The target is a YCII-related domain-containing protein from Actinomycetes.

Target sequence, possibly a single domain: MYIVLIDYTAPVEEVDYHLADHAKWLDRHFRSGEFLTAGRRTPHSGCVIITRPMPRVKLEAILASDPFRLHRLARHEIVEFGATRTAPELRLVNEALAV

Starting minibinder: SLIDEALEIIYDHLQRIRRSGGGDGSLDDFMDVVRELFDEIPESEKDDFVDLAKGLANLAKEKDPENADLYQEMYDALEEMGRDFAASQ

This is the structural model for those sequences.
Amino acid sequence: MYIVLIDYTAPVEEVDYHLADHAKWLDRHFRSGEFLTAGRRTPHSGCVIITRPMPRVKLEAILASDPFRLHRLARHEIVEFGATRTAPELRLVNEALAV
Amino acid sequence: SLIDEALEIIYDHLQRIRRSGGGDGSLDDFMDVVRELFDEIPESEKDDFVDLAKGLANLAKEKDPENADLYQEMYDALEEMGRDFAASQ
Repeated sequence: MYIVLIDYTAPVEEVDYHLADHAKWLDRHFRSGEFLTAGRRTPHSGCVIITRPMPRVKLEAILASDPFRLHRLARHEIVEFGATRTAPELRLVNEALAV
Repeated sequence: SLIDEALEIIYDHLQRIRRSGGGDGSLDDFMDVVRELFDEIPESEKDDFVDLAKGLANLAKEKDPENADLYQEMYDALEEMGRDFAASQ
């Protein structure tokens, strides 16, 4: 599974102009189940997305289609990890339980 | 999934262009591969496939700015393919 760190690299006015399209992009990948949770980074200007396991190429394609990425308004950093210890609510992403 | 496998094929194609450079016919060769994959994708997933393929073209443009015009042509061709499909529904 992945942690995606998003840092805004443009003025807030430019980011705000594309916010509706970015929200549609988020909603799409929440609806499909690839995104598990997202929220604002503190104290940074940006956000965090936590995703379920998927092929790295698919995640790269998803992130490169983000309107903030298409318009050069943000950068993404990707942290990949295997979830082998999970709270009961997250057991569906636990790799130690997958055979 | 069929989409996951198709994206790997597209990604590998773009990586070959990055390693060896693009030339005449690179757009046509790319679109031939993509159209073959597109035909096999379930109708309900074709819009997702097109958007993710456009994402890979944009990623290639970021990683290989020397061929940026070629990757932009690929992106625009993918967008047109998606619009033609939507119009046919």

All structures and outcomes here are computed predictions, untested by experiment.

## Candidate 1: L7F/G55Q/Y75M

What happens when L7F/G55Q/Y75M alters binder helices 1, 3 and 4 together?

Result: The candidate ranks far below the starting design, which remains the incumbent. Binder Leu7 originally rests against target Lys58, and binder Tyr75 against target Leu70. Binder Gly55 skims target Ala61, Ala64 and Ser65, so glutamine may lack room, but no reliable complex emerges to show which edit matters.

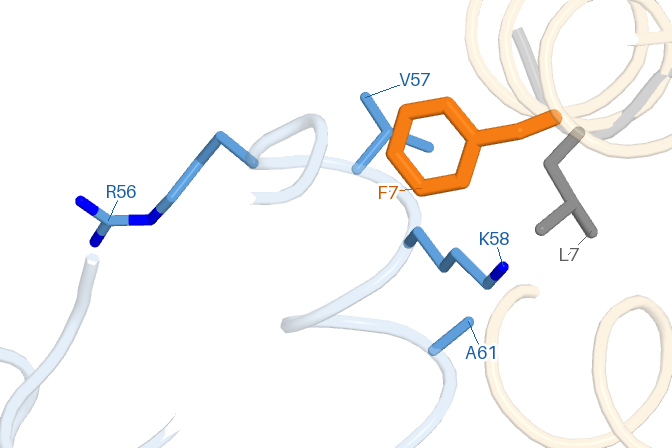
L7F laid onto the earlier pose near target Val57, Lys58 and Ala61, with the old side chain gray, the new one orange and target residues blue. Dashes in these pictures mark polar contacts in a single prediction; the text counts only contacts that most of the models share.

## Candidate 2: N58H

How does N58H, in helix 3, fare?

Result: Computed binding goes up, making this the incumbent. Binder Asn58 hydrogen-bonds to the backbone of target Ala64 and touches target Leu70. Histidine lies against both, suggesting that its flat ring covers this nonpolar patch better.

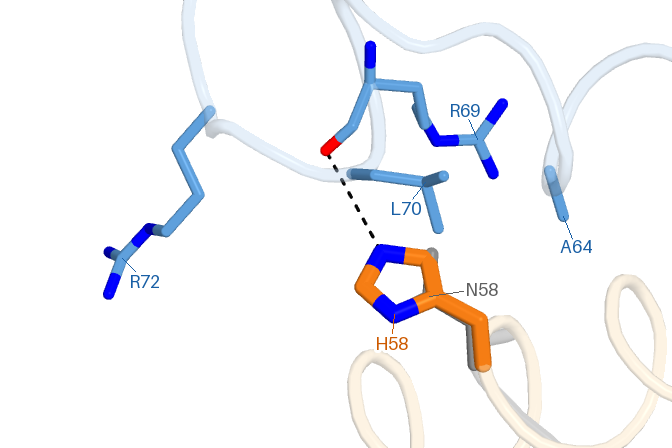
N58H beside target Ala64, Arg69, Leu70 and Arg72.

## Candidate 3: D4E/L52Y/E62K

What does D4E/L52Y/E62K do in helices 1 and 3?

Result: The predicted effect is strongly negative, with no trustworthy binding arrangement. In the incumbent, Asp4 and Glu62 form salt bridges to target Lys58 and Arg69, while binder Leu52 meets target Ala61 and Ile62. Lysine facing arginine could be repulsive, though that edit is not isolated.

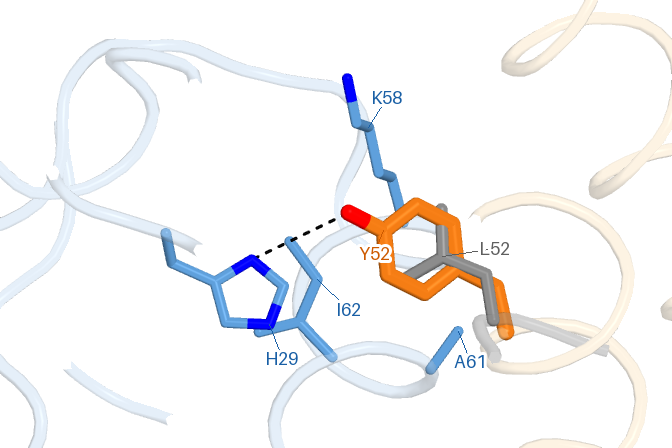
L52Y among target His29, Lys58, Ala61 and Ile62.

## Candidate 4: E36R

Does reversing a charge in helix 2 with E36R matter?

Result: The ranking is about the same, and the incumbent stays. Neither glutamate nor arginine keeps any contact with the target from here.

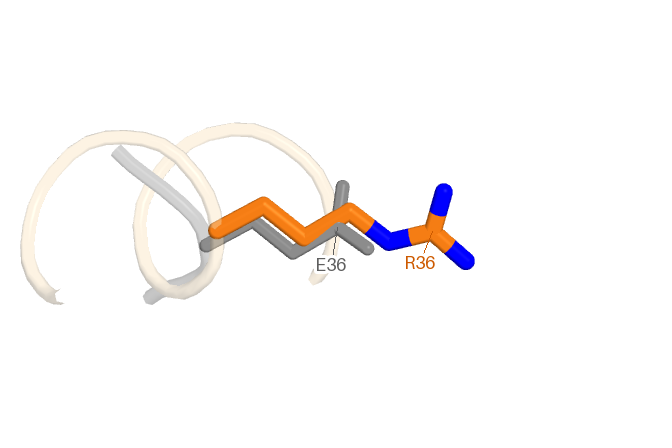
E36R, with no target residue close enough to draw.

## Candidate 5: E40K

What about E40K, a turn further along helix 2?

Result: The predicted effect is neutral, and the edit is dropped. Neither side chain engages the target steadily. A backbone hydrogen bond between binder Asp47 and target Arg28, which arrived with N58H, disappears at no evident cost.

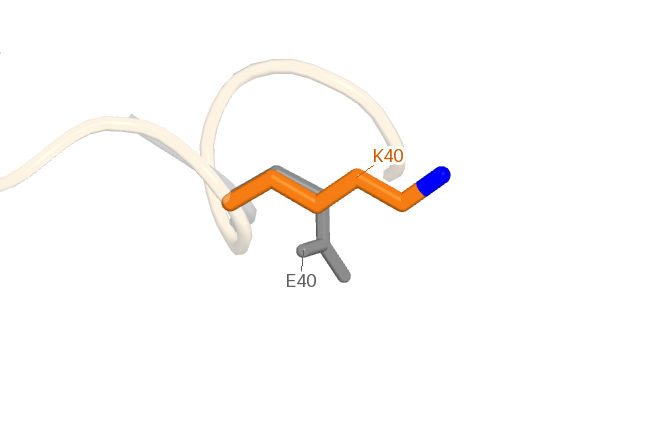
E40K, with no target residue within drawing range.

## Candidate 6: E8A/L56Y/H58Y

How does E8A/L56Y/H58Y do, with alanine in helix 1 and two tyrosines in helix 3?

Result: Computed binding goes down sharply, and the binder cannot be placed with confidence. The edits replace Glu8 and Leu56, which both touch target Val57, and His58, which covers target Ala64 and Leu70. The tyrosines may be too bulky, but the effects cannot be separated.

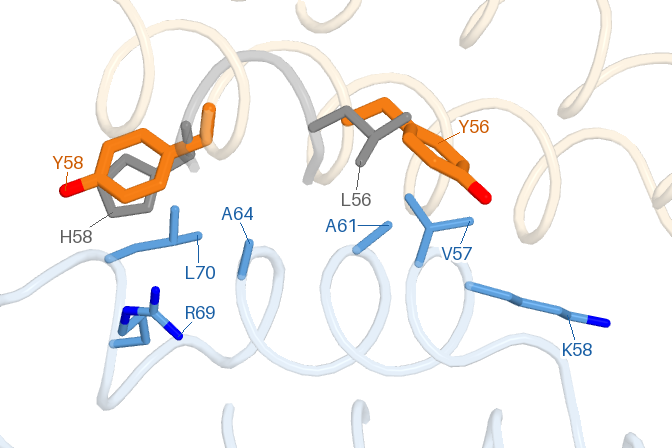
H58Y and L56Y near target Val57, Ala61, Ala64 and Leu70.

## Candidate 7: D48N/L59K/E62I

What follows when D48N/L59K/E62I makes helix 3 more positive?

Result: This candidate ranks far lower and has no dependable pose. It removes the acids that pair with target Arg28 and Arg69, and puts lysine where binder Leu59 grazes target Glu60, Ala64 and Arg69. A poorer charge match is a plausible cause.

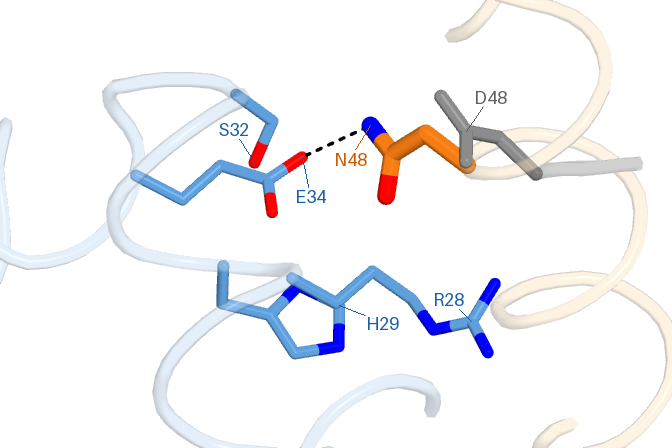
D48N near target Arg28, His29, Ser32 and Glu34.

## Candidate 8: Y75R

What is the effect of Y75R in helix 4?

Result: Computed binding goes down. Binder Tyr75 leans on target Leu70, whereas arginine hardly reaches it. An aromatic ring probably suits that leucine better than a flexible, charged chain does.

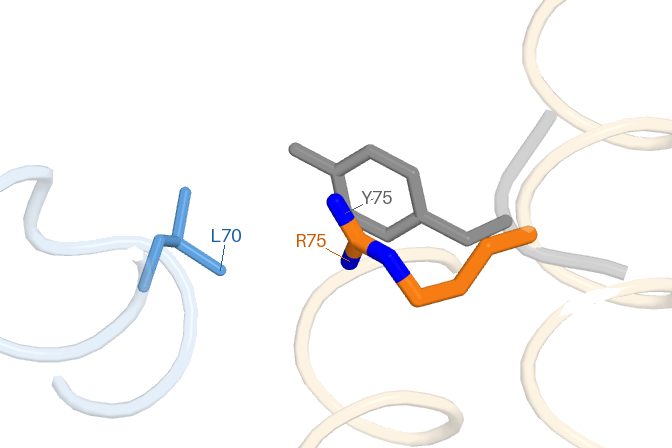
Y75R beside target Leu70.

## Candidate 9: L56F/L59V/E62A

Where does L56F/L59V/E62A, all in helix 3, rank?

Result: Far lower, with no convincing complex. Binder Leu56 had fitted against target Val57 and Ala61, binder Leu59 made only glancing contact, and binder Glu62 paired with target Arg69. Altered packing, the missing charge or both could be responsible.

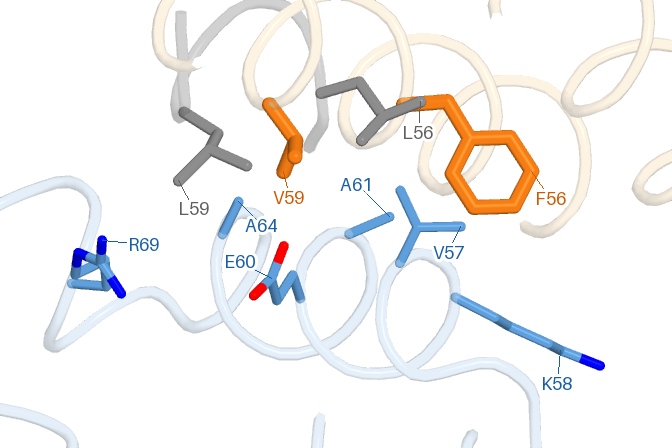
L56F and L59V near target Val57, Glu60, Ala61 and Ala64.

## Candidate 10: L52Y

What does the helix 3 edit L52Y do alone?

Result: Computed binding is essentially unchanged, so leucine stays. Binder Leu52 contacts target Ala61 and Ile62, and tyrosine contacts target Lys58 and Ile62, apparently an even trade. This edit alone therefore does not account for candidate 3.

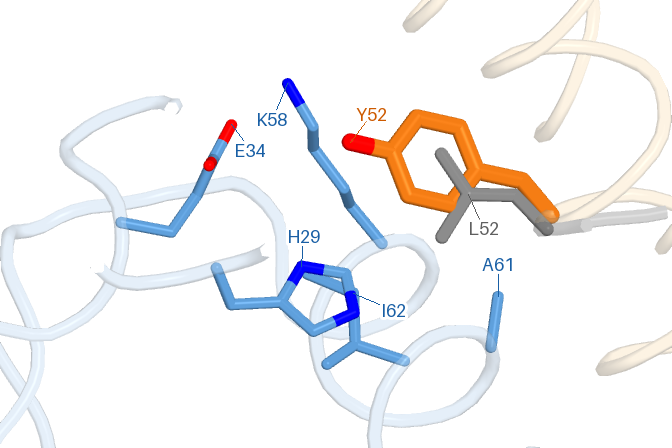
L52Y with target His29, Glu34, Lys58, Ala61 and Ile62.

## Candidate 11: L7N/E8A/L52Y

And if two helix 1 edits join it, giving L7N/E8A/L52Y?

Result: The ranking falls steeply. Binder Leu7 and Glu8 had touched target Lys58 and Val57, but their replacements hold no lasting contact. Binder Tyr52 meets target Lys58 and Ala61, and binder Leu59 picks up target Glu60. Meanwhile, binder Asp4 leaves target Pro55, and binder Asp47 and Asp48 lose their bonds to target Arg28. Since L52Y alone is neutral, the helix 1 edits are the likely cause, perhaps by letting the binder shift.

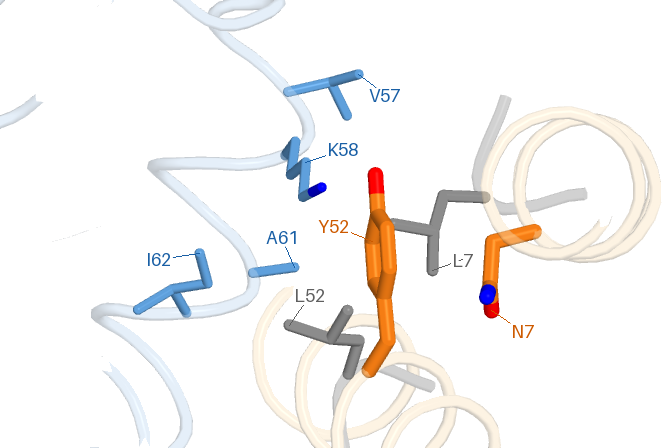
L52Y and L7N near target Val57, Lys58, Ala61 and Ile62.

## Candidate 12: L52F

How does L52F, the same ring without its hydroxyl, compare?

Result: It ranks far below the incumbent. Phenylalanine keeps leucine's contact with target Ile62 and exchanges target Ala61 for His29 and Lys58. These contacts do not explain why it fares so much worse than tyrosine.

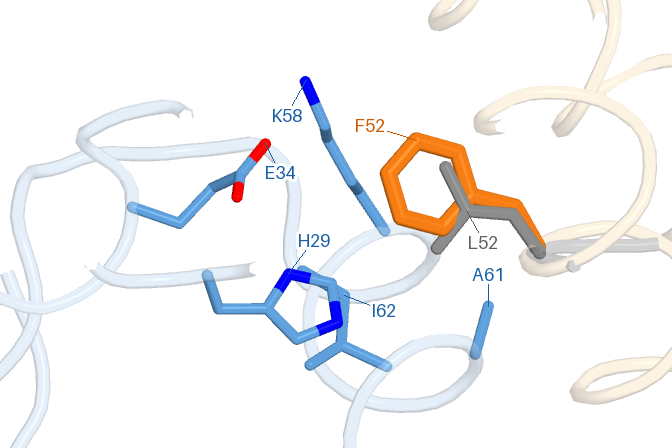
L52F among target His29, Lys58, Ala61 and Ile62.

## Candidate 13: D51Y/E66A/E80Q

What happens when D51Y/E66A/E80Q replaces acids in helix 3, a loop and helix 4?

Result: The predicted effect is positive, and all three edits join N58H in the incumbent. Binder Asp51 had formed a salt bridge with target Arg28. Tyrosine instead hydrogen-bonds to target Trp25 and His29 while nestling against target Arg28, His29 and Ser65. Binder Asp47 loses its backbone bond to target Arg28, and binder Glu62 keeps only its salt bridge to target Arg69. Binder positions 66 and 80 have no steady target contact before or after, so Tyr51 is a plausible explanation, though D51Y is never tested alone.

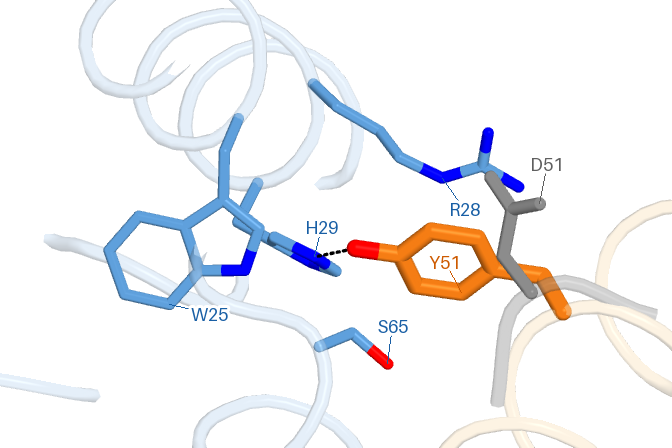
D51Y beside target Trp25, Arg28, His29 and Ser65.

## Candidate 14: L52I

Does moving a side-chain branch with L52I make a difference?

Result: Computed binding drops a long way. In this incumbent, Leu52 reaches target Lys58, Ala61 and Ile62, of which isoleucine retains only Ile62. New contacts appear elsewhere, including a salt bridge from binder Asp47 to target Arg28, but binder Tyr51 loses its hydrogen bonds and binder Glu8 leaves target Val57. Branching nearer the backbone may change how helix 3 sits.

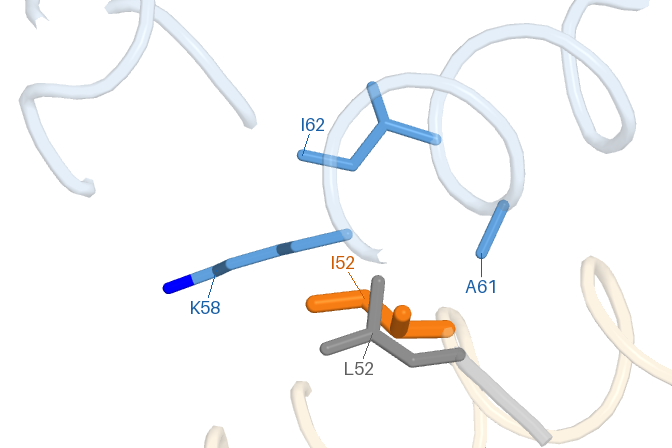
L52I against target Lys58, Ala61 and Ile62.

## Candidate 15: E62W

What does E62W bring to the end of helix 3?

Result: A large negative predicted effect. Binder Glu62's salt bridge to target Arg69 gives way to tryptophan resting on target Arg72. The charge pair seems to be worth more than the ring contact.

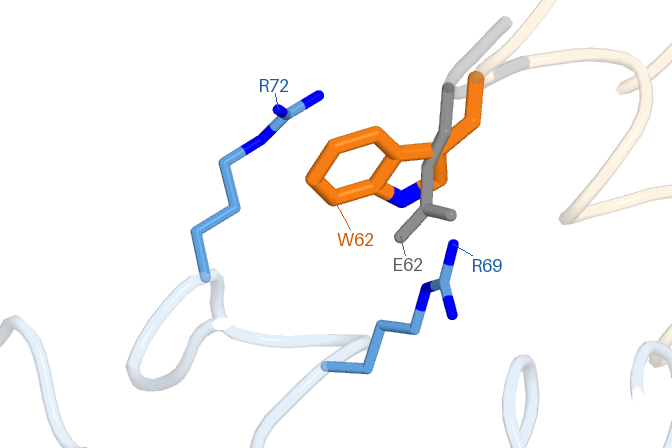
E62W near target Arg69 and Arg72.

## Candidate 16: D47Q

What comes of removing a charge early in helix 3 with D47Q?

Result: The candidate ranks about level, and the incumbent stands. Aspartate and glutamine both merely brush target Arg28, so little appears to depend on this charge.

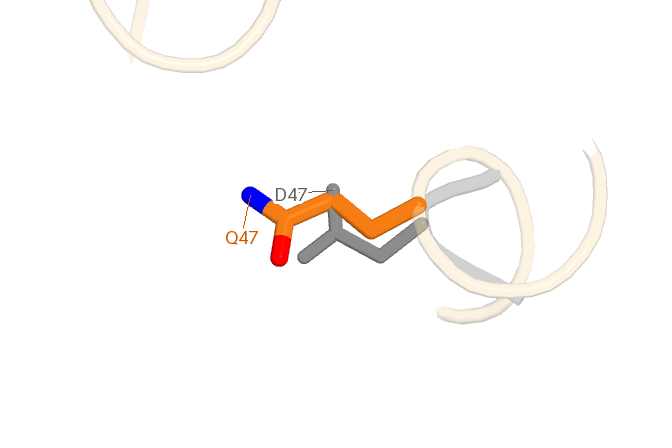
D47Q, with no target residue near enough to show.

## Candidate 17: Y51R

How does Y51R, in helix 3, turn out?

Result: It ranks much lower. Arginine still touches target Arg28 but loses tyrosine's hydrogen bonds to target Trp25 and His29 and its contact with target Ser65. Those losses and the neighboring positive charges probably outweigh binder Glu62's renewed packing against target Arg69.

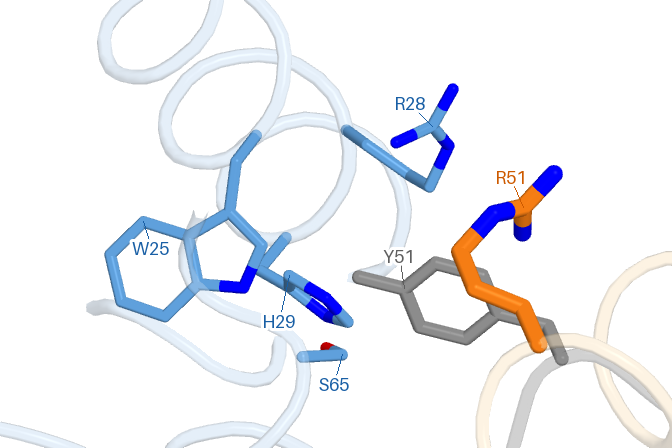
Y51R beside target Trp25, Arg28, His29 and Ser65.

## What the predictions favor

The best design is candidate 13, which carries D51Y/N58H/E66A/E80Q and ranks far higher than the start, with a confidently predicted interface.

Final sequence: SLIDEALEIIYDHLQRIRRSGGGDGSLDDFMDVVRELFDEIPESEKDDFVYLAKGLAHLAKEKDPANADLYQEMYDALEQMGRDFAASQ

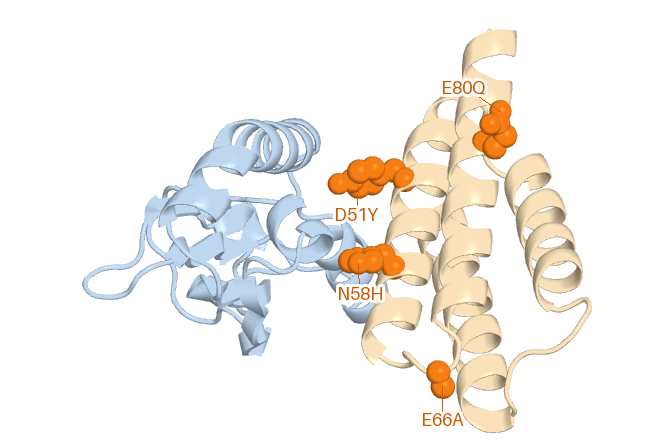
The final complex, with the target pale blue, the binder pale orange and side chains that differ from the start as orange spheres.

The predictions favor an interface carried by binder helix 3, with uncharged side chains between acidic ends. Binder position 51 suits tyrosine, which hydrogen-bonds to target Trp25 and His29. Binder position 58 suits histidine, which in the final model bonds to the backbone of target Ala64 and lies against target Arg69 and Leu70. Binder leucines 52 and 56 cover target Val57, Lys58, Ala61 and Ile62, supported by Leu7, Glu8 and Tyr11 from binder helix 1. Acids at binder positions 4, 48 and 62 pair with target Lys58, Arg28 and Arg69, respectively.

On the binder, the predictions disfavor arginine at 51 or 75, tryptophan at 62, and isoleucine or phenylalanine at 52, although tyrosine is tolerated there. Charge edits at 36, 40 and 47 make little difference, while every candidate that changes three interface positions at once ranks far lower.